The target is Calcium/calmodulin-dependent protein kinase II association-domain domain-containing protein.

Target sequence: MKLKSTALALFFVLSTPLAQALEATPYVYRTVAEQPQNLQDREIAGLFDRWNSALQTGNPQAVVSLYAANAVLQPTVSNQVRSTHAQIQDYFEHFMASRPVGQINYREIRHLGPDAAMDSGVYTFTLTAADGKKQQVQARYTFLYERLGGQWKILNHHSSAMPQVQPQLQASH

Starting minibinder sequence: QERVLTFARQLLAVLAAQKLEERKKGDDLPEDDLFDLALDDVREEYGQYFDFTEEDFDRVRRDMKAQ

Folding the sequences together gives this model.
Amino acid sequence: MKLKSTALALFFVLSTPLAQALEATPYVYRTVAEQPQNLQDREIAGLFDRWNSALQTGNPQAVVSLYAANAVLQPTVSNQVRSTHAQIQDYFEHFMASRPVGQINYREIRHLGPDAAMDSGVYTFTLTAADGKKQQVQARYTFLYERLGGQWKILNHHSSAMPQVQPQLQASH
Amino acid sequence: QERVLTFARQLLAVLAAQKLEERKKGDDLPEDDLFDLALDDVREEYGQYFDFTEEDFDRVRRDMKAQ
Repeated sequence: MKLKSTALALFFVLSTPLAQALEATPYVYRTVAEQPQNLQDREIAGLFDRWNSALQTGNPQAVVSLYAANAVLQPTVSNQVRSTHAQIQDYFEHFMASRPVGQINYREIRHLGPDAAMDSGVYTFTLTAADGKKQQVQARYTFLYERLGGQWKILNHHSSAMPQVQPQLQASH
Repeated sequence: QERVLTFARQLLAVLAAQKLEERKKGDDLPEDDLFDLALDDVREEYGQYFDFTEEDFDRVRRDMKAQ
């Protein structure tokens, strides 16, 4: 039994990407993504955790070292694509002034081969002002990773603002 | 509360609050003047690294003065 679907119009496409695209996308992602259960996905998910930890050090070089030499960053709050380590460092050096802490809300990992993977989804940053007040911001992300010489590096990182206005969130601590 | 803020406006607000705290320690001015100076400080320090719009600044200014 199809609950609310008008099956006649759908055309046998009940399990297709089109049917999934017709469902409402959450306005705000409120859940925390579960850790992946299989080991290959856990390895890729751990790369975000490493990046997020580097972000919290206040040392922009710690973040930049996770990017491949030829990496490209398309950041959320800049029209300028960052395509050198110096340009990537300049962005994160200033973004770190907000003391951001990231958390994954929704995640899809795709393996492109033994040495390439993509992690895409939604993350939320908690930002902290000097007076200790916190604000939350949410963005859609893609990390493209490449393993070179036994080390995973970020080859491409895209972060885009949500197109709809988000509810104001207050972190509980 | 009131309005949902965009990613850019929330980042701007956090940076402005940091500059406001610096201004409060260094300057003995009316609070509204300190708000305007803090926003000018953000524009000067961060304007080449982030692309905030004038609407973003206007909205954050209104929010700061309403509190």

All structures and binding effects described here are computed, not measured.

## Trial 1: Q18N+G26R

With Q18N+G26R, predicted affinity increases greatly. In the binder's first helix, Gln18 hydrogen-bonds to the backbone of target Ala97; the shorter Asn18 bonds to the backbones of both Ala97 and Ala130. Binder Glu21 also gains contact with target Asp131, while position 26 has no stable contact either way. The bridging amide is a plausible cause, though neither swap is tested alone. Both are carried forward.

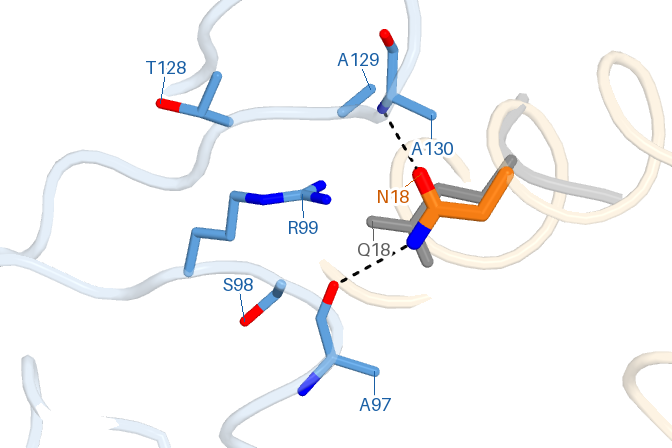
Q18N beside target Ala97 and Ala130, with the old side chain gray, the new one orange and target residues blue. These views use one predicted model apiece and draw its polar contacts as dashes; the discussion ignores those that don't recur across predictions.

## Trial 2: D51R

D51R is predicted to be very harmful. This binder loop residue keeps its main-chain hydrogen bond with target Val77, but arginine loses the bonds aspartate makes to Ser78 and the Asn79 backbone. That target loop seems to suit a short acceptor better than a long, positive donor.

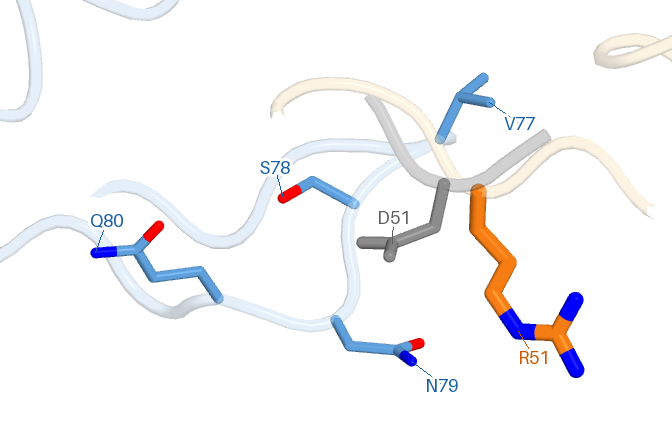
D51R beside target Val77, Ser78 and Asn79.

## Trial 3: L11I+V14F

L11I+V14F is far inferior by the score to the best design so far. On the first helix, Leu11 lies against target Val77, Phe95 and Leu127, and Val14 against Ser98, Leu127, Ala129 and Gln135. Altered branching or a bulky ring could spoil this fit, but the variant cannot be placed reliably, so its contacts are unknown.

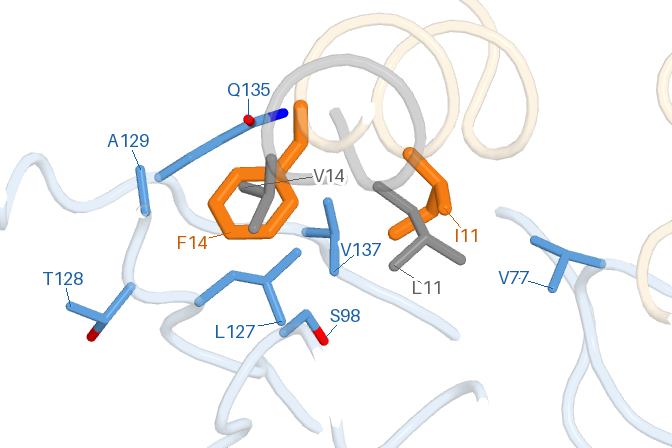
L11I+V14F near target Val77, Ser98, Leu127 and Ala129.

## Trial 4: L15P+F50I

Predicted affinity decreases sharply with L15P+F50I. Beforehand, binder Leu15 touches target Ala97, and loop residue Phe50 nestles among target Val77, Tyr91, His94 and Phe95. No trustworthy bound arrangement emerges afterward. Proline may disrupt the first helix, isoleucine may fill the aromatic site poorly, or both.

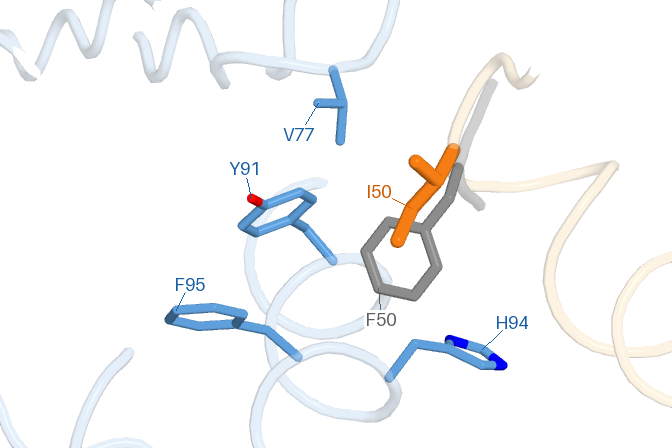
F50I among target Val77, Tyr91, His94 and Phe95.

## Trial 5: V4P+R9D

V4P+R9D is predicted to be harmless, with no gain. In the binder's opening loop, Pro4 rests on target Val165, which valine only grazes, but binder Phe7 loses contact with target Phe95. Helix position 9 stays out of the interface. Neither swap is kept here.

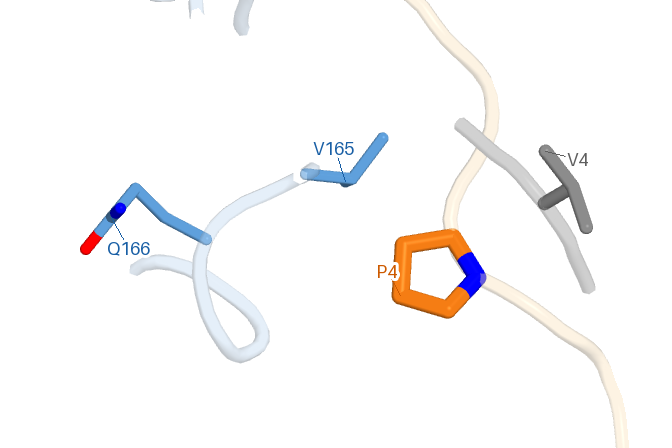
V4P beside target Val165 and Gln166.

## Trial 6: E21V+Q67T

E21V+Q67T leaves predicted affinity about the same. Val21, on the first helix, preserves contact with target Ala130 and Asp131 while removing a negative charge near that aspartate. The binder's last residue loses a faint contact with target Lys133. Relieving the apparent repulsion brings no evident benefit in this pair, which is set aside.

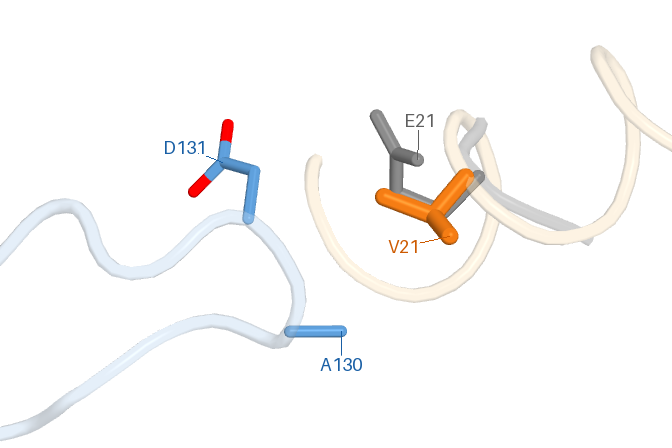
E21V beside target Ala130 and Asp131.

## Trial 7: V14G

V14G is computed to be unfavorable. Valine fits against target Ser98, Leu127, Ala129 and Gln135, whereas glycine merely brushes Ala129. The lost packing probably explains the result, and glycine may also loosen the helix.

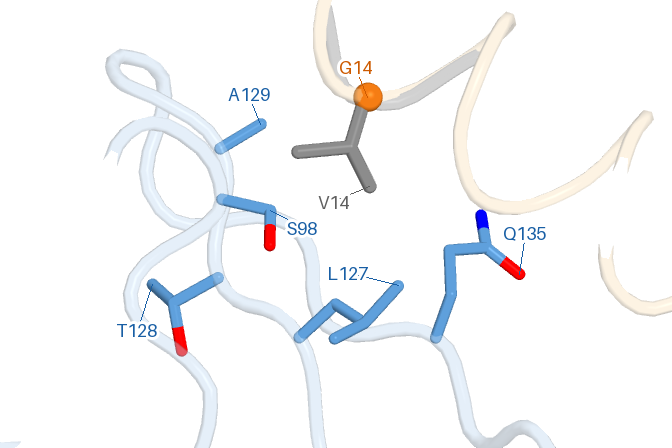
V14G among target Ser98, Leu127, Ala129 and Gln135.

## Trial 8: E21A+A66S

E21A+A66S is about level by the score and is not kept. Binder Ala21 gives up target Asp131 and only skims Ala130; position 66, in the third helix, has no lasting contact before or after. Together with the valine variant, this suggests position 21 contributes little overall.

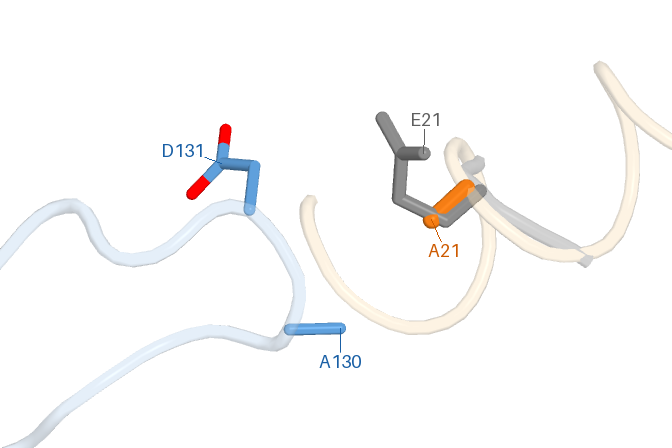
E21A beside target Ala130 and Asp131.

## Trial 9: Q10A

Q10A is predicted to be helpful and joins the best design so far. Gln10, on the first helix, hydrogen-bonds to target Gln135 and touches Val137; alanine keeps only packing against Gln135. Binder Val4 meanwhile gains target Gln166. The contacts do not readily explain the gain, but alanine favors helices and has no flexible side chain to immobilize on binding.

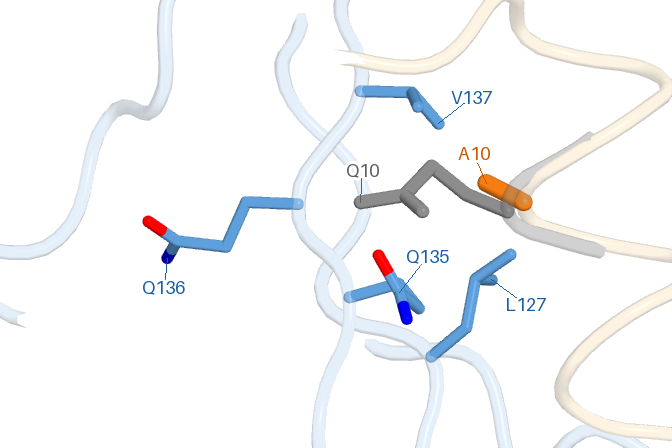
Q10A beside target Gln135, Gln136 and Val137.

## Trial 10: T6N

T6N is computed to be neutral. Both small polar residues sit in the opening loop, just within reach of target Val137 and Val165, so little changes. Threonine stays.

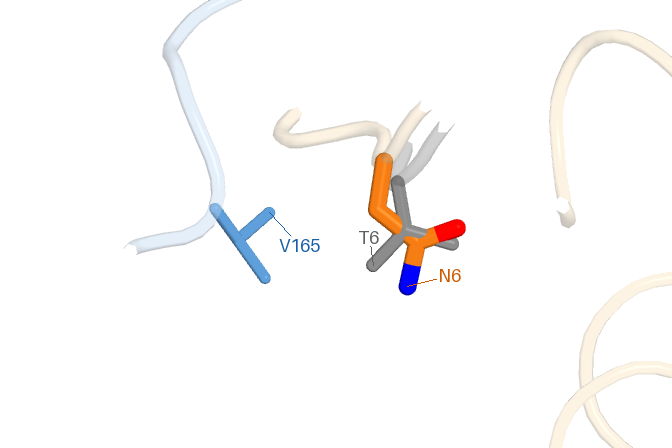
T6N near target Val165.

## Trial 11: A10E+Q48L

With A10E+Q48L, predicted affinity decreases. Binder Glu10 reaches target Val137 as well as Gln135, but binder Val4 loses target Gln166. Position 48, in the second helix, only grazes target Gln80 in either form. A cost for long polar side chains at position 10 would fit the glutamine result, although Q48L may share responsibility.

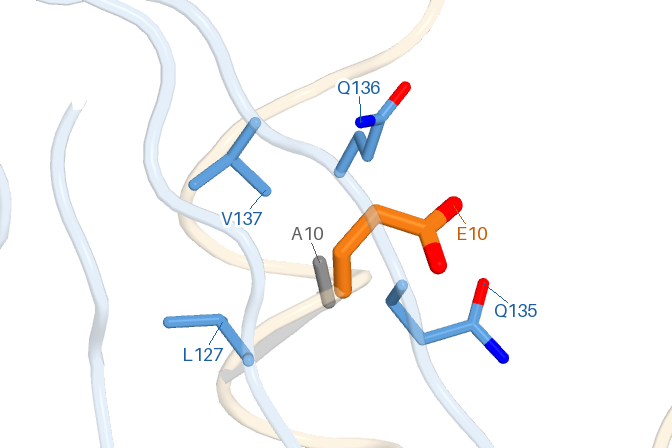
A10E beside target Gln135 and Val137.

## Trial 12: Y46L+F50W

Y46L+F50W is computed to be strongly unfavorable. Tyr46, in the second helix, covers target His94 and Ala97, while leucine scarcely reaches His94. Trp50 retains phenylalanine's partners, and binder Ala8 gains target Val77. However, binder Leu11 loses target Phe95, and binder Tyr49 loses its backbone hydrogen bond to target Arg82. The pair may shift how the binder sits.

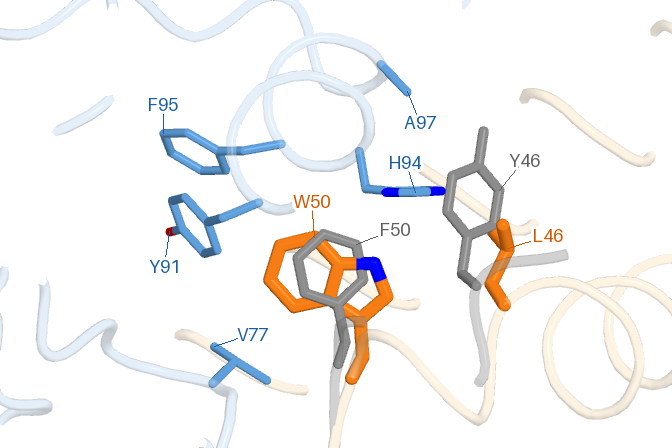
Y46L+F50W near target Tyr91, His94, Phe95 and Ala97.

## Trial 13: A8S+L15Y

A8S+L15Y is inferior by the score. On the first helix, Ser8 meets target Val77 more fully than alanine does. Tyr15 keeps target Ala97, adding Ser98 and a hydrogen bond to the His94 backbone, while binder Val4 loses target Gln166. Stripping water from the new hydroxyls may cost more than the added contacts repay.

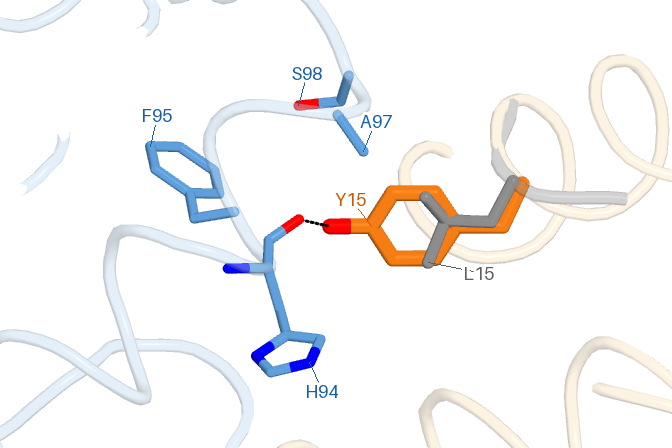
L15Y beside target His94, Ala97 and Ser98.

## Trial 14: R3P+V4P

Predicted affinity increases with R3P+V4P, and both swaps are carried forward. Position 3 loses a glancing contact with target Gln168, and position 4 keeps Val165 but releases Gln166 and Pro167. Contacts do not explain the gain; adjacent prolines might stiffen the opening loop. V4P was neutral alongside R9D in an earlier background, which does not isolate either proline's effect.

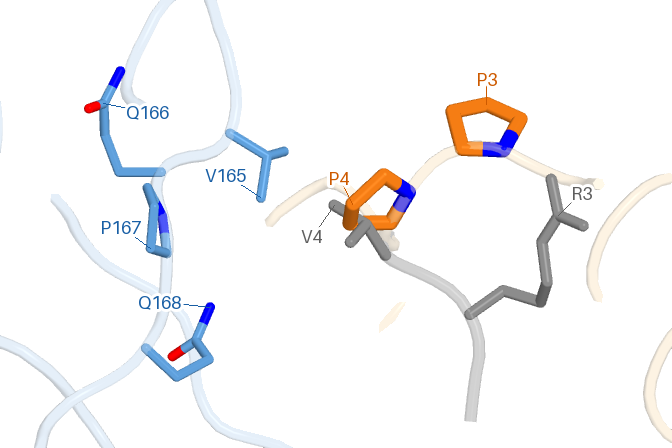
R3P+V4P along target Val165 to Gln168.

## Trial 15: L15F

L15F is predicted to be harmless but no better, so leucine stays. Either residue rests on target Ala97. Elsewhere, binder Ala8 gains target Val77 and binder Phe7 loses target Phe95. A ring appears tolerable here, so aromatic bulk alone is unlikely to explain the A8S+L15Y result.

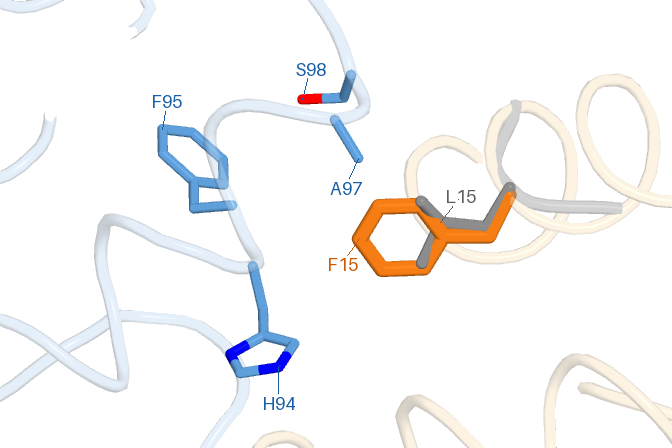
L15F beside target His94, Ala97 and Ser98.

## Trial 16: L5S

L5S is predicted to be harmful. In the opening loop, Leu5 lightly touches target Gln135, Val137 and Val165; serine retains only the last. Even loose hydrophobic cover may matter, or leucine may support the binder's own shape.

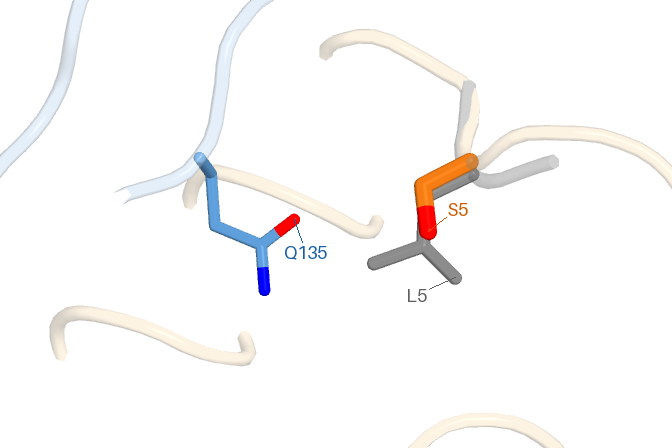
L5S near target Gln135.

## Trial 17: A8W+V14S

A8W+V14S is computed to be unfavorable. Binder Trp8 makes firmer contact with target Val77 and reaches Ala161, while binder Phe52 loses Val77. Ser14 makes only weak contacts around target Leu127 and Ala129, where valine fits closely. This echoes V14G, though the tryptophan may also contribute.

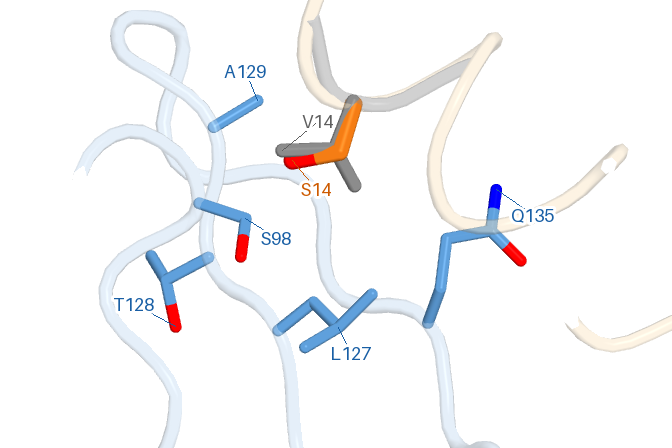
V14S among target Ser98, Leu127, Thr128 and Ala129.

## Trial 18: E31S

Predicted affinity is essentially unchanged by E31S, which is not kept. This second-helix position has no persistent target contact with either residue. Binder Thr6 settles against target Val165 without apparent benefit.

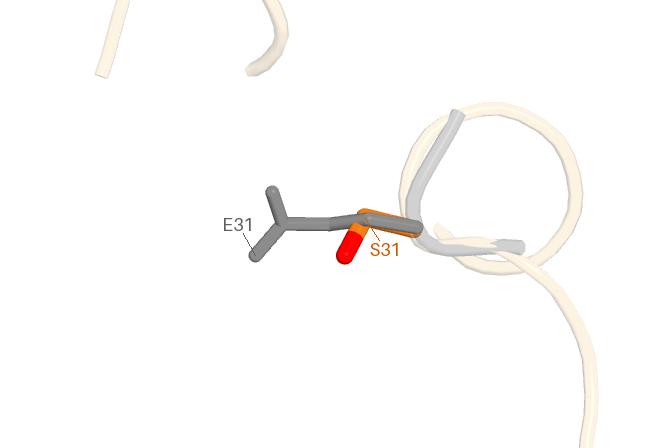
E31S, with no target residue near enough to draw.

## Trial 19: N18D+E45A

N18D+E45A roughly ties by the score with the best design so far and is not adopted. Binder Asp18 keeps the hydrogen bond to target Ala130 but trades the Ala97 bond for a salt bridge with Arg99. In the second helix, Ala45 newly brushes target His94. Binder Thr6 gains target Val165, and binder Glu21 loses target Asp131. These changes may simply cancel.

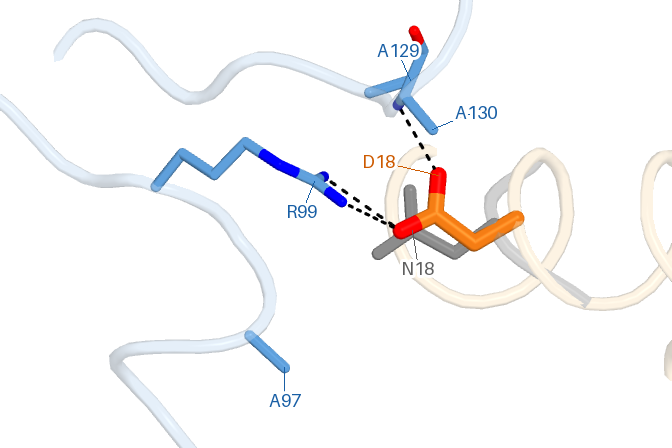
N18D beside target Ala97, Arg99 and Ala130.

## What the predictions favor

The best design overall carries R3P+V4P+Q10A+Q18N+G26R, and its predicted affinity is far above that of the start.

Final sequence: QEPPLTFARALLAVLAANKLEERKKRDDLPEDDLFDLALDDVREEYGQYFDFTEEDFDRVRRDMKAQ

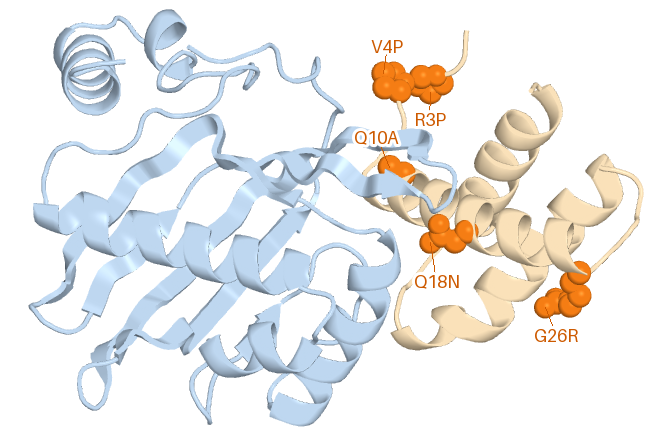
The final complex, with the target pale blue, the binder pale orange and side chains that differ from the start as orange spheres.

The predictions favor a hydrophobic face on the binder's first helix: Phe7 and Leu11 against target Val77 and Phe95, and a compact valine at 14 against target Leu127 and Ala129. Beside it, binder Tyr46, Tyr49 and Phe50 gather around target His94. Short polar side chains suit the target's loops, with binder Asp51 at target Asn79 and binder Asn18 bridging the backbones of target Ala97 and Ala130; aspartate also appears tolerable at 18.

On the binder's periphery, the favored design has alanine at 10, leucine at 5 and paired prolines at 3 and 4. Position 15 accepts leucine or phenylalanine, and positions 6, 21 and 31 tolerate the swaps tried.

The predictions argue against arginine at 51, glycine at 14 and serine at 5. Paired swaps also caution against other replacements at 14, proline within the first helix, and reshaping Leu11, Tyr46 or Phe50. Added contacts alone are a poor guide to predicted affinity for this target.